# Contacts along helix 2 and helix 3: a minibinder on a winged helix-turn-helix regulator

The most distinctive feature of this site is a phenylalanine on a target helix, a broad, greasy aromatic ring on which several binder side chains converge. The target is a winged helix-turn-helix transcriptional regulator from bacteria, a member of a family that binds DNA to control genes. The binder is a minibinder of 89 residues. Every structure and every effect on binding described here is the output of a predictive model, a reasonable estimate and not a laboratory measurement.

Target sequence: MPKTRHWKGRDDNSLLLAEKKAGILKALAHPIRITVFEVLANGEKTVGELVDLLGEKNANTSRHLAVMRAAGLVETSKEGLNVHYSIKLPCLIPLLSFLDDGVCKIADEQSKMAELLSAKGAK

Starting binder sequence: SREELIRELRRVVRKLARAIERLEALGDDSPQYKFTLDYSKRLLKWLNRVIDNLDRFSDKVLRHIIEVAKIVLSKVREEYEEVIEARSQ

Backbone model:
């Protein structure tokens, strides 16, 4: 078949998908929530364990967890009196790894540009 | 059972590793090839850590992990065939 699928007006689900993707990314768009997700990628944690690891107040940690749970990034299970959090979307783990590399590449390029400008200035 | 889940996870991870090796051996330059290869290798690295730390993951989470691993395996195999098909034209 030719690659003639028409855009706009023929794939109404593409806008809905974009909105869902944006919701997921928005839920990660906070340093605390990125840290929580990466911690949970290494195994389930209780709220108390996350509070200890983050050095945040319990109420603040719980607020961030609620945002992540509502967006489907994490899920809960109850074991006795404790609630355990775990990742629900492991497909996002390589994405965060790409972001790590991206941050490093941007910083490295800035350092190389500064070195280049210093060398040219000395000429 | 948990034992069955662990056997399934190990099997899918082995298949994914082999599929990644086959794809990498092609050595294509297309952006889709490079992305698929890099993404799948990063996921495989994490999957190996999961296998090395199984006591930290519940059956429910292992089922999610297996589901994602199977999807990525399928995508790696599809990319392999797309590269092969493109080279035959």

The phenylalanine is F98 of the target. In the starting model the binder's helix 2 supplies F35, D38, Y39 and R42 to it. Around it lie target residues P94 and S97, with the acidic D101 close by. Further along helix 2, L43 and W46 meet a second greasy stretch that includes P90, I93 and P94. The loop after helix 2 brings R56, F57 and S58 to the target's N42, G43 and E44, and helix 3 runs past E44, E75 and P90. The site therefore mixes nonpolar surface with a few acidic side chains. Each step below is compared with the parent sequence, meaning the best design so far.

## L43E

L43 sits in helix 2 of the binder, where its nonpolar side chain rests against the target's P94. The swap puts a negatively charged glutamate there. L43E is predicted to leave the binder's hold on the target looser than in the parent sequence, which stands unchanged. The model gives no reliable placement for E43, so its new contacts are unknown. A likely reason is that a charged group gains little from a nonpolar proline.

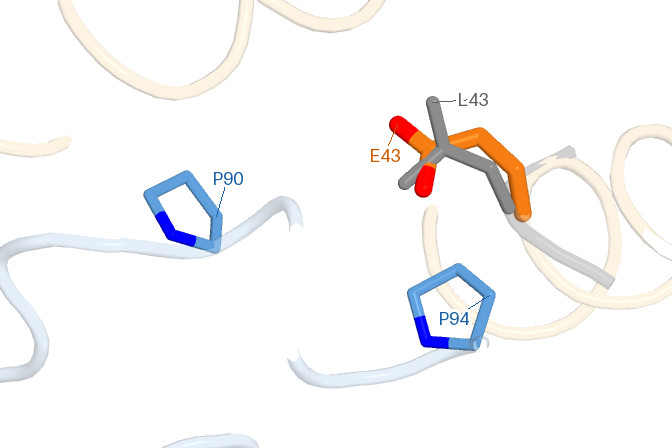
Close-up of L43E, with the old side chain in gray, the new one in orange and target residues P90 and P94 in blue. Only one of the repeated predictions is pictured each time, with dashes for its possible hydrogen bonds; the text goes by what most predictions agree on, which may be fewer bonds.

## R42N with S58K

R42, in helix 2, is the busiest residue of the interface: it lies along P94, S97 and F98, hydrogen-bonds to S97 and to that residue's backbone, and forms a salt bridge with D101. S58, in the loop, hydrogen-bonds to E44, and its own backbone does so too. Consider R42N and S58K together: relative to the parent sequence, the affinity for the target is expected to be lowered. Neither swap is kept. No dependable pose is available for either new residue. Asparagine probably offers too little here, having neither arginine's charge nor its long nonpolar stretch, but the share owed to S58K cannot be separated.

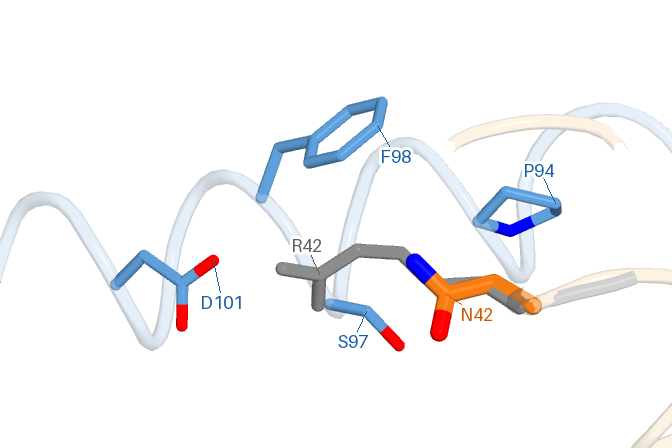
Close-up of R42N beside target residues P94, S97, F98 and D101.

## F57L with I65R

F57 sits in the binder's loop, its ring against the target's N42 and G43. I65, in helix 3, only grazes P90. This step makes the first a leucine and the second an arginine. For binding to the target, the pair F57L and I65R is predicted to be strongly harmful, and the parent sequence stays as it was. The modelled complex is too uncertain to show what L57 or R65 touches. Losing the aromatic ring at 57 and placing a charge near a proline are both plausible causes, and this step cannot apportion them.

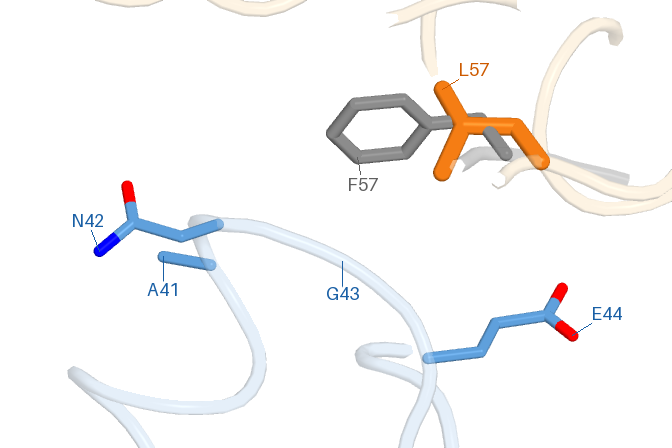
Close-up of F57L, laid onto the earlier design's pose, with target residues A41, N42, G43 and E44.

## W46I with F57Q

W46, in helix 2, hydrogen-bonds to the backbone of A41 and spreads over I87, P90 and I93. F57 again covers N42 and G43. The swaps are W46I and F57Q. In the double mutant W46I, F57Q, target binding is predicted to be greatly diminished, so neither is carried forward. The new side chains have no trustworthy position. Both swaps remove an aromatic ring, and isoleucine also lacks any side-chain group able to hydrogen-bond to A41, which may together explain the size of the loss.

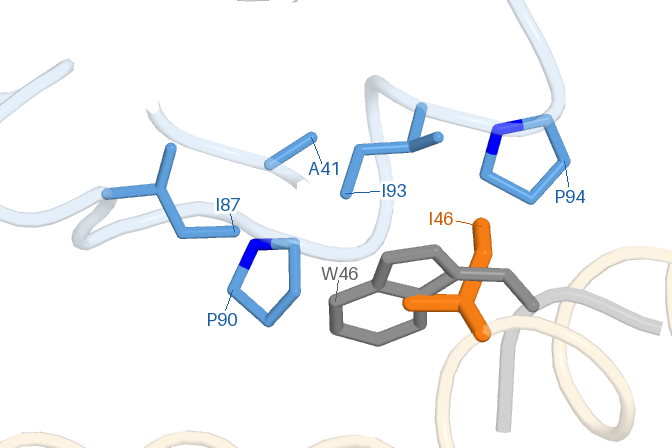
Close-up of W46I beside target residues A41, I87, P90, I93 and P94.

## F57L

Here the loop swap is made by itself, with F57 starting from the same contacts to N42 and G43. F57L is predicted to leave the binder's hold on the target much looser than in the parent sequence, which is retained. The model does not settle on a credible pose for L57. Since leucine is also nonpolar, the likely loss is the flat aromatic surface. This result shows that F57L is enough for a large predicted drop, leaving I65R from the earlier pair unjudged.

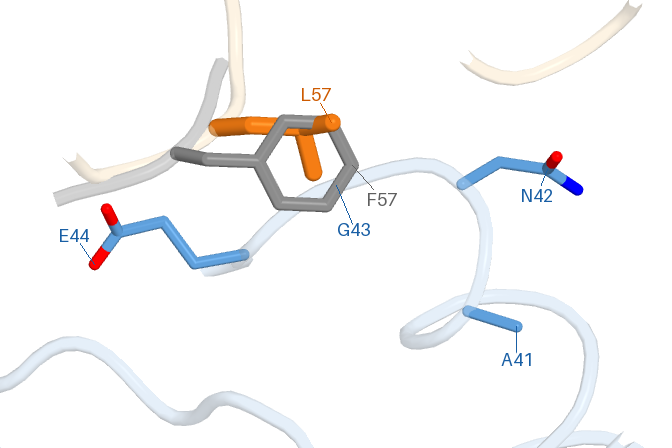
Close-up of F57L beside target residues A41, N42, G43 and E44.

## R42I

R42 returns, with its contacts to P94, S97 and F98, its hydrogen bonds at S97 and its salt bridge to D101. The swap is to isoleucine, nonpolar and uncharged. Consider R42I: relative to the parent sequence, the affinity for the target is predicted to be neither raised nor lowered to any real degree. The swap is not adopted. I42 still touches P94, S97 and F98 but makes none of the polar contacts. Elsewhere, the binder's H64 comes to rest on E75, while R49 loses its hydrogen bond to N42. Nonpolar contact probably makes up for the missing charge.

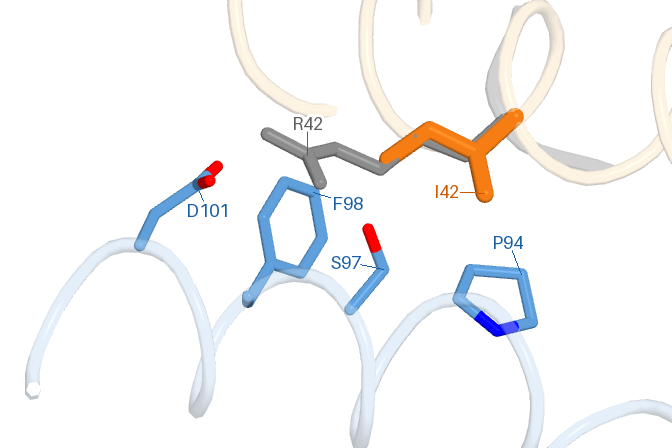
Close-up of R42I beside target residues P94, S97, F98 and D101.

## R42D with R56K

This step turns the same R42 into an aspartate and, in the loop, R56 into a lysine. R56 meets E44 through a hydrogen bond between the two backbones. For binding to the target, the pair R42D and R56K is expected to be severely harmful, and the parent sequence remains in place. Neither D42 nor K56 can be placed with confidence. The plainest inference is charge: D42 would bring a negative group towards the target's negative D101. R56K keeps the positive charge, though its part is untested on its own.

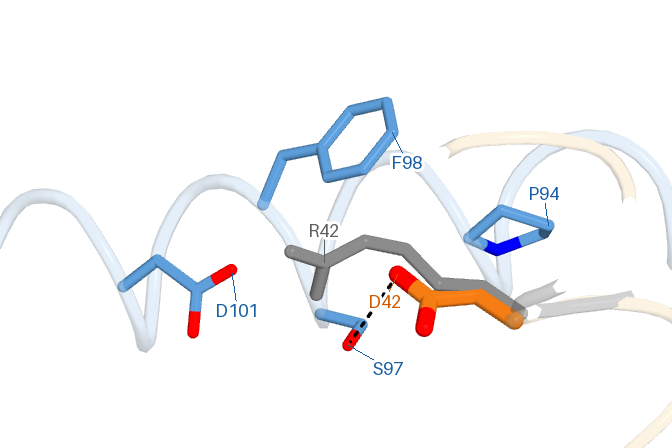
Close-up of R42D beside target residues P94, S97, F98 and D101.

## R42M with I65V

R42, with the same nonpolar and polar contacts as before, becomes methionine, and I65, which just brushes P90 from helix 3, becomes valine. In the double mutant R42M, I65V, target binding is predicted to be preserved, at about the parent's level. The parent sequence is kept. M42 lies against P94, S97 and F98 without the hydrogen bonds or the salt bridge, V65 still only brushes P90, and H64 now reaches P90 as well. As with isoleucine, a nonpolar side chain at 42 seems to compensate for the lost polar contacts.

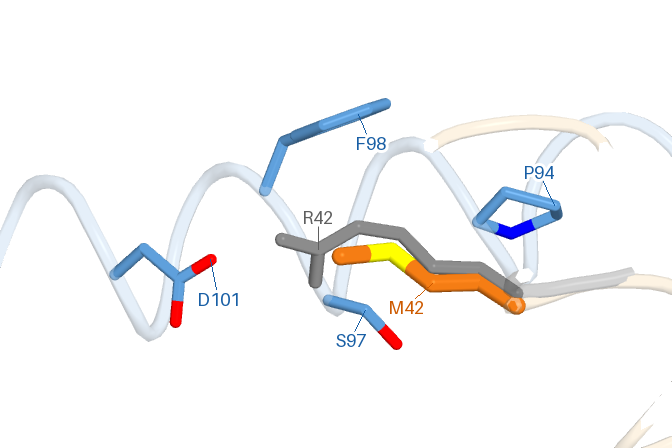
Close-up of R42M beside target residues P94, S97, F98 and D101.

## Y39W with F57L

Y39, in helix 2, hydrogen-bonds to the backbone of C91 and lies against P94 and F98. It becomes tryptophan, while F57, on N42 and G43, becomes leucine. Y39W with F57L is predicted to leave the binder's hold on the target far looser than in the parent sequence, which carries on unaltered. The new contacts cannot be read from the model. F57L alone already gives a large predicted loss, so this step says little about whether tryptophan suits position 39.

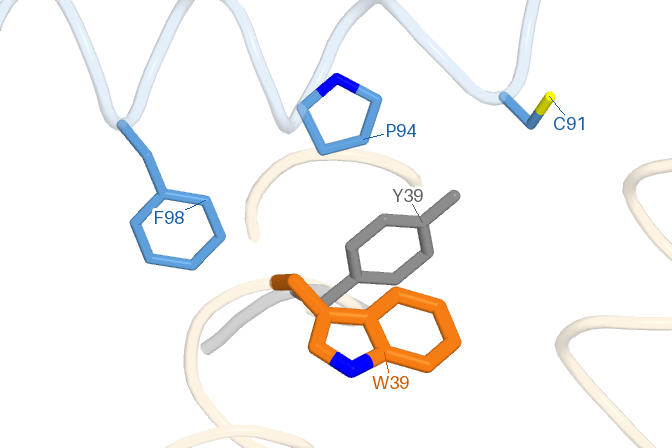
Close-up of Y39W, laid onto the earlier design's pose, with target residues C91, P94 and F98.

## L43F with R56M

L43, against P94, becomes phenylalanine, and R56, joined to E44 backbone to backbone, becomes methionine. Consider L43F and R56M together: relative to the parent sequence, the affinity for the target is expected to be greatly lowered. Both swaps are dropped. The model is unsure where F43 and M56 lie. The contacts do not explain the loss, since phenylalanine is still nonpolar and the recorded bond at 56 does not use the side chain.

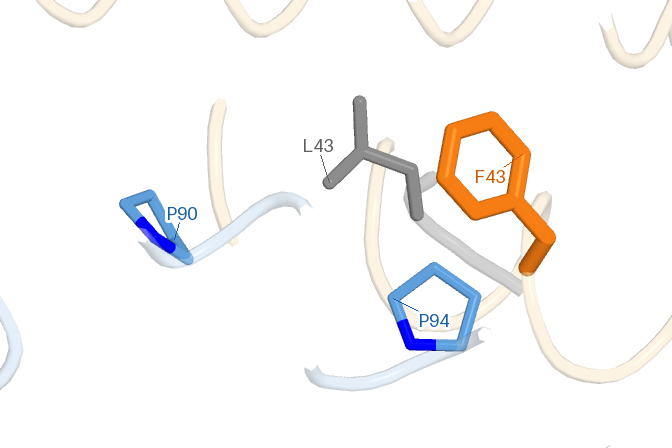
Close-up of L43F beside target residues P90 and P94.

## F35Y

F35, in helix 2, rests on F98, ring near ring. The swap to tyrosine keeps the ring and adds a hydroxyl group. For binding to the target, F35Y is predicted to be harmful, and the parent sequence is unchanged. Y35 has no well-defined contacts in the model. One possible reason is that the added polar group is unwelcome beside a nonpolar ring.

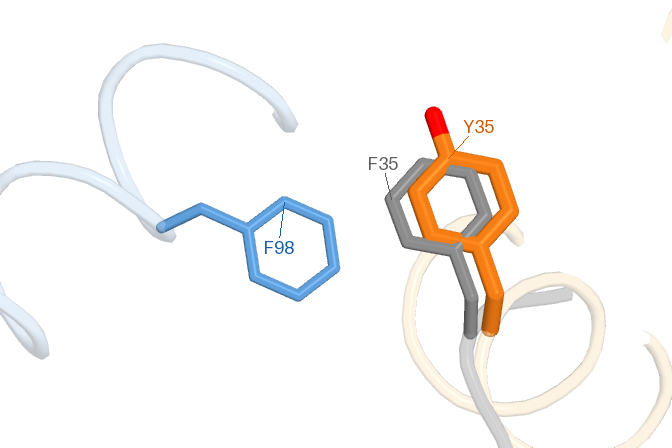
Close-up of F35Y beside target residue F98.

## D38S

D38 also lies against F98 from helix 2. Serine is smaller and carries no charge. In mutant D38S, target binding is predicted to be diminished, and aspartate stays. S38 cannot be placed reliably. Serine's smaller side chain may simply cover less of F98, though a single contact is thin evidence.

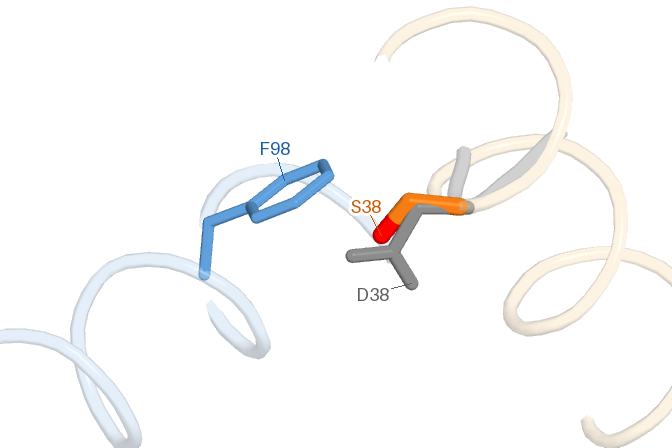
Close-up of D38S, laid onto the earlier design's pose, with target residue F98.

## W46Y

W46 once more starts with its hydrogen bond to the backbone of A41 and its contacts to I87, P90 and I93. Tyrosine is a smaller aromatic with a polar hydroxyl. W46Y is predicted to leave the binder's hold on the target tighter than in the parent sequence, and it is carried forward. Y46 keeps the hydrogen bond to A41's backbone and touches A41 and I93, giving up I87 and P90. The binder's H64 and I65 now rest on P90 instead. Plausibly, the smaller ring keeps the useful polar contact while leaving P90 to its neighbors.

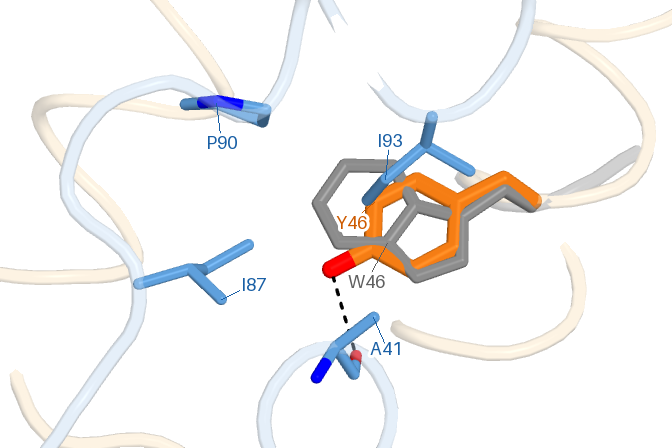
Close-up of W46Y beside target residues A41, I87, P90 and I93.

## V61T with H64N

Both residues are in helix 3. In the parent sequence, now with Y46, V61 lies against E44, and H64 hydrogen-bonds to E75 while touching E75, K88 and P90. The swaps are V61T and H64N. Consider them together: relative to the parent sequence, the affinity for the target is predicted to be raised. Both are carried forward. T61 hydrogen-bonds to E44 and S86, and N64 keeps the hydrogen bond to E75. Nearby, K60 gains a salt bridge with E75 and loses its hydrogen bond to the backbone of T76. A polar threonine probably suits acidic E44 better than valine does, but the two swaps are not tested apart.

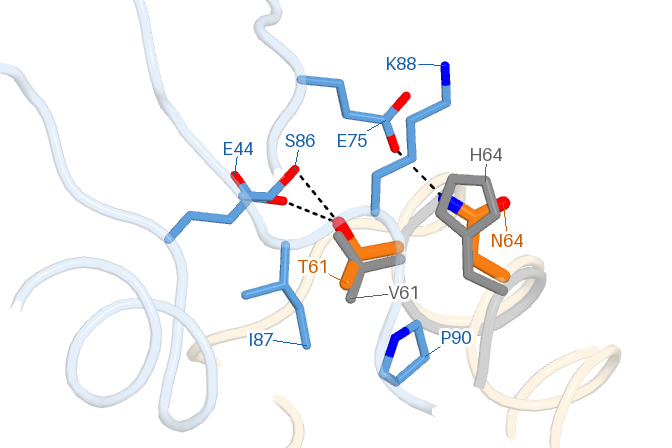
Close-up of V61T and H64N beside target residues E44, E75, S86, I87, K88 and P90.

## F35L with L43W

F35, on F98, becomes leucine, and L43, on P94, becomes tryptophan. For binding to the target, the pair F35L and L43W is predicted to be harmful, so the parent sequence keeps both original residues. L35 still touches F98, and W43 reaches P90 as well as P94, but Y39 loses a contact with L95. That small loss hardly accounts for the result, and either swap could be responsible.

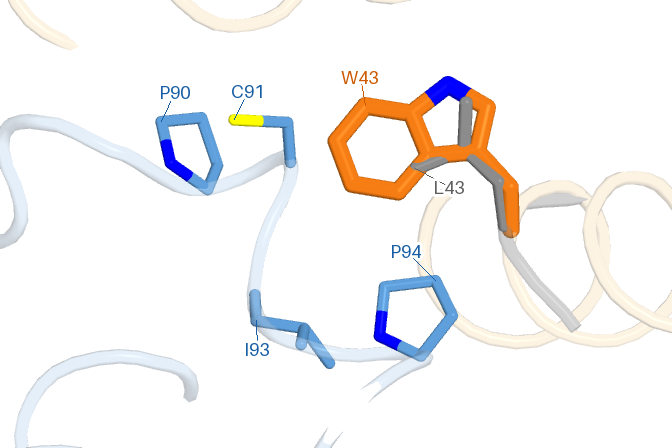
Close-up of L43W beside target residues P90, C91, I93 and P94.

## L43F

L43, on P94, becomes phenylalanine with no other change. In mutant L43F, target binding is predicted to be preserved, at about the parent's level, and leucine is retained. F43 touches both P90 and P94, while I65 loses its contact with P90. The larger ring seems to take over a neighbor's contact more than it adds a new one.

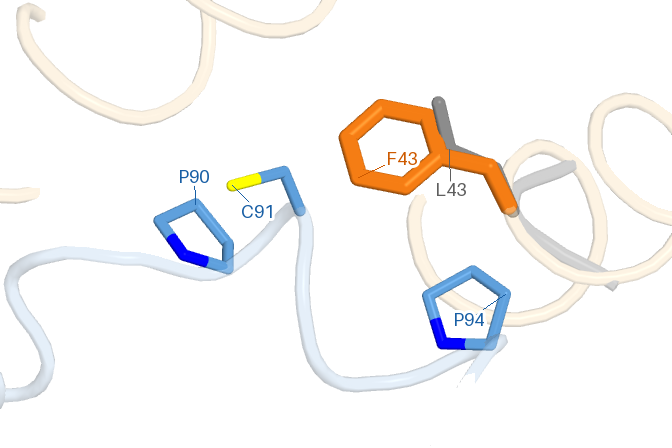
Close-up of L43F beside target residues P90, C91 and P94.

## S30D with I71N

S30 is in a loop and I71 in helix 3, and neither has a steady contact with the target. They become aspartate and asparagine. S30D with I71N is predicted to leave the binder's hold on the target tighter than in the parent sequence, and both are carried forward. D30 and N71 have no steady target contact either, so the contacts offer no explanation. An effect on the binder itself is possible but unproven.

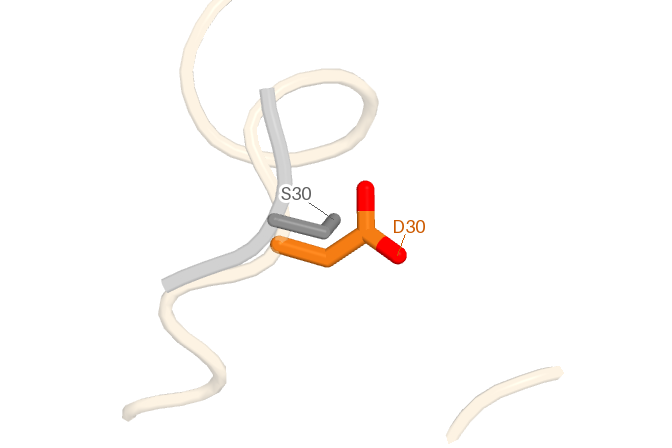
Close-up of S30D, with no target residue close enough to be drawn.

## The resulting design

The best design carries W46Y, V61T, H64N, S30D and I71N, and its predicted binding is far better than that of the starting sequence.

Final binder sequence: SREELIRELRRVVRKLARAIERLEALGDDDPQYKFTLDYSKRLLKYLNRVIDNLDRFSDKTLRNIIEVAKNVLSKVREEYEEVIEARSQ

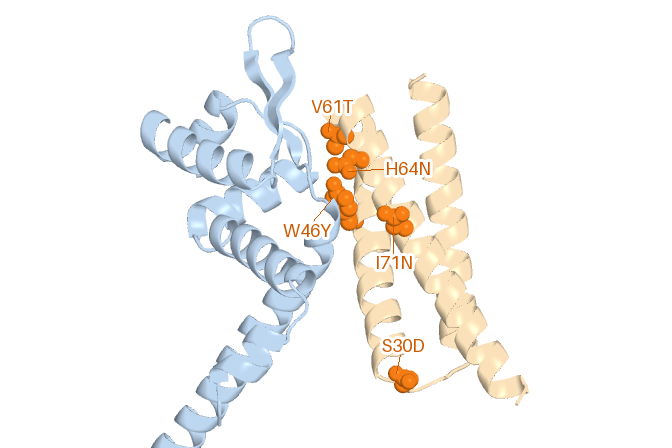
The whole final complex, with the target in pale blue, the binder in pale orange and the side chains that differ from the start as orange spheres.

## What this target wants from a binder

Around F98 and P94, the predictions favor phenylalanine at 35 and aspartate at 38, and a nonpolar residue at 43. Leucine and phenylalanine serve about equally at 43, while glutamate is best avoided. Position 42 needs reach and nonpolar surface: arginine, isoleucine and, alongside I65V, methionine all hold up. Asparagine and aspartate fared badly there, though each came with a second swap.

At A41 and I93, tyrosine at 46 is favored over tryptophan. In the loop, phenylalanine at 57 should be kept against N42 and G43, as leucine alone brings a large predicted loss. Along helix 3, polar side chains at 61 and 64 suit the neighborhood of E44, E75 and K88, with the credit shared between them, while K60 answers the charge of E75. The gain from positions 30 and 71 is a reminder that predicted binding can shift without any visible change at the interface.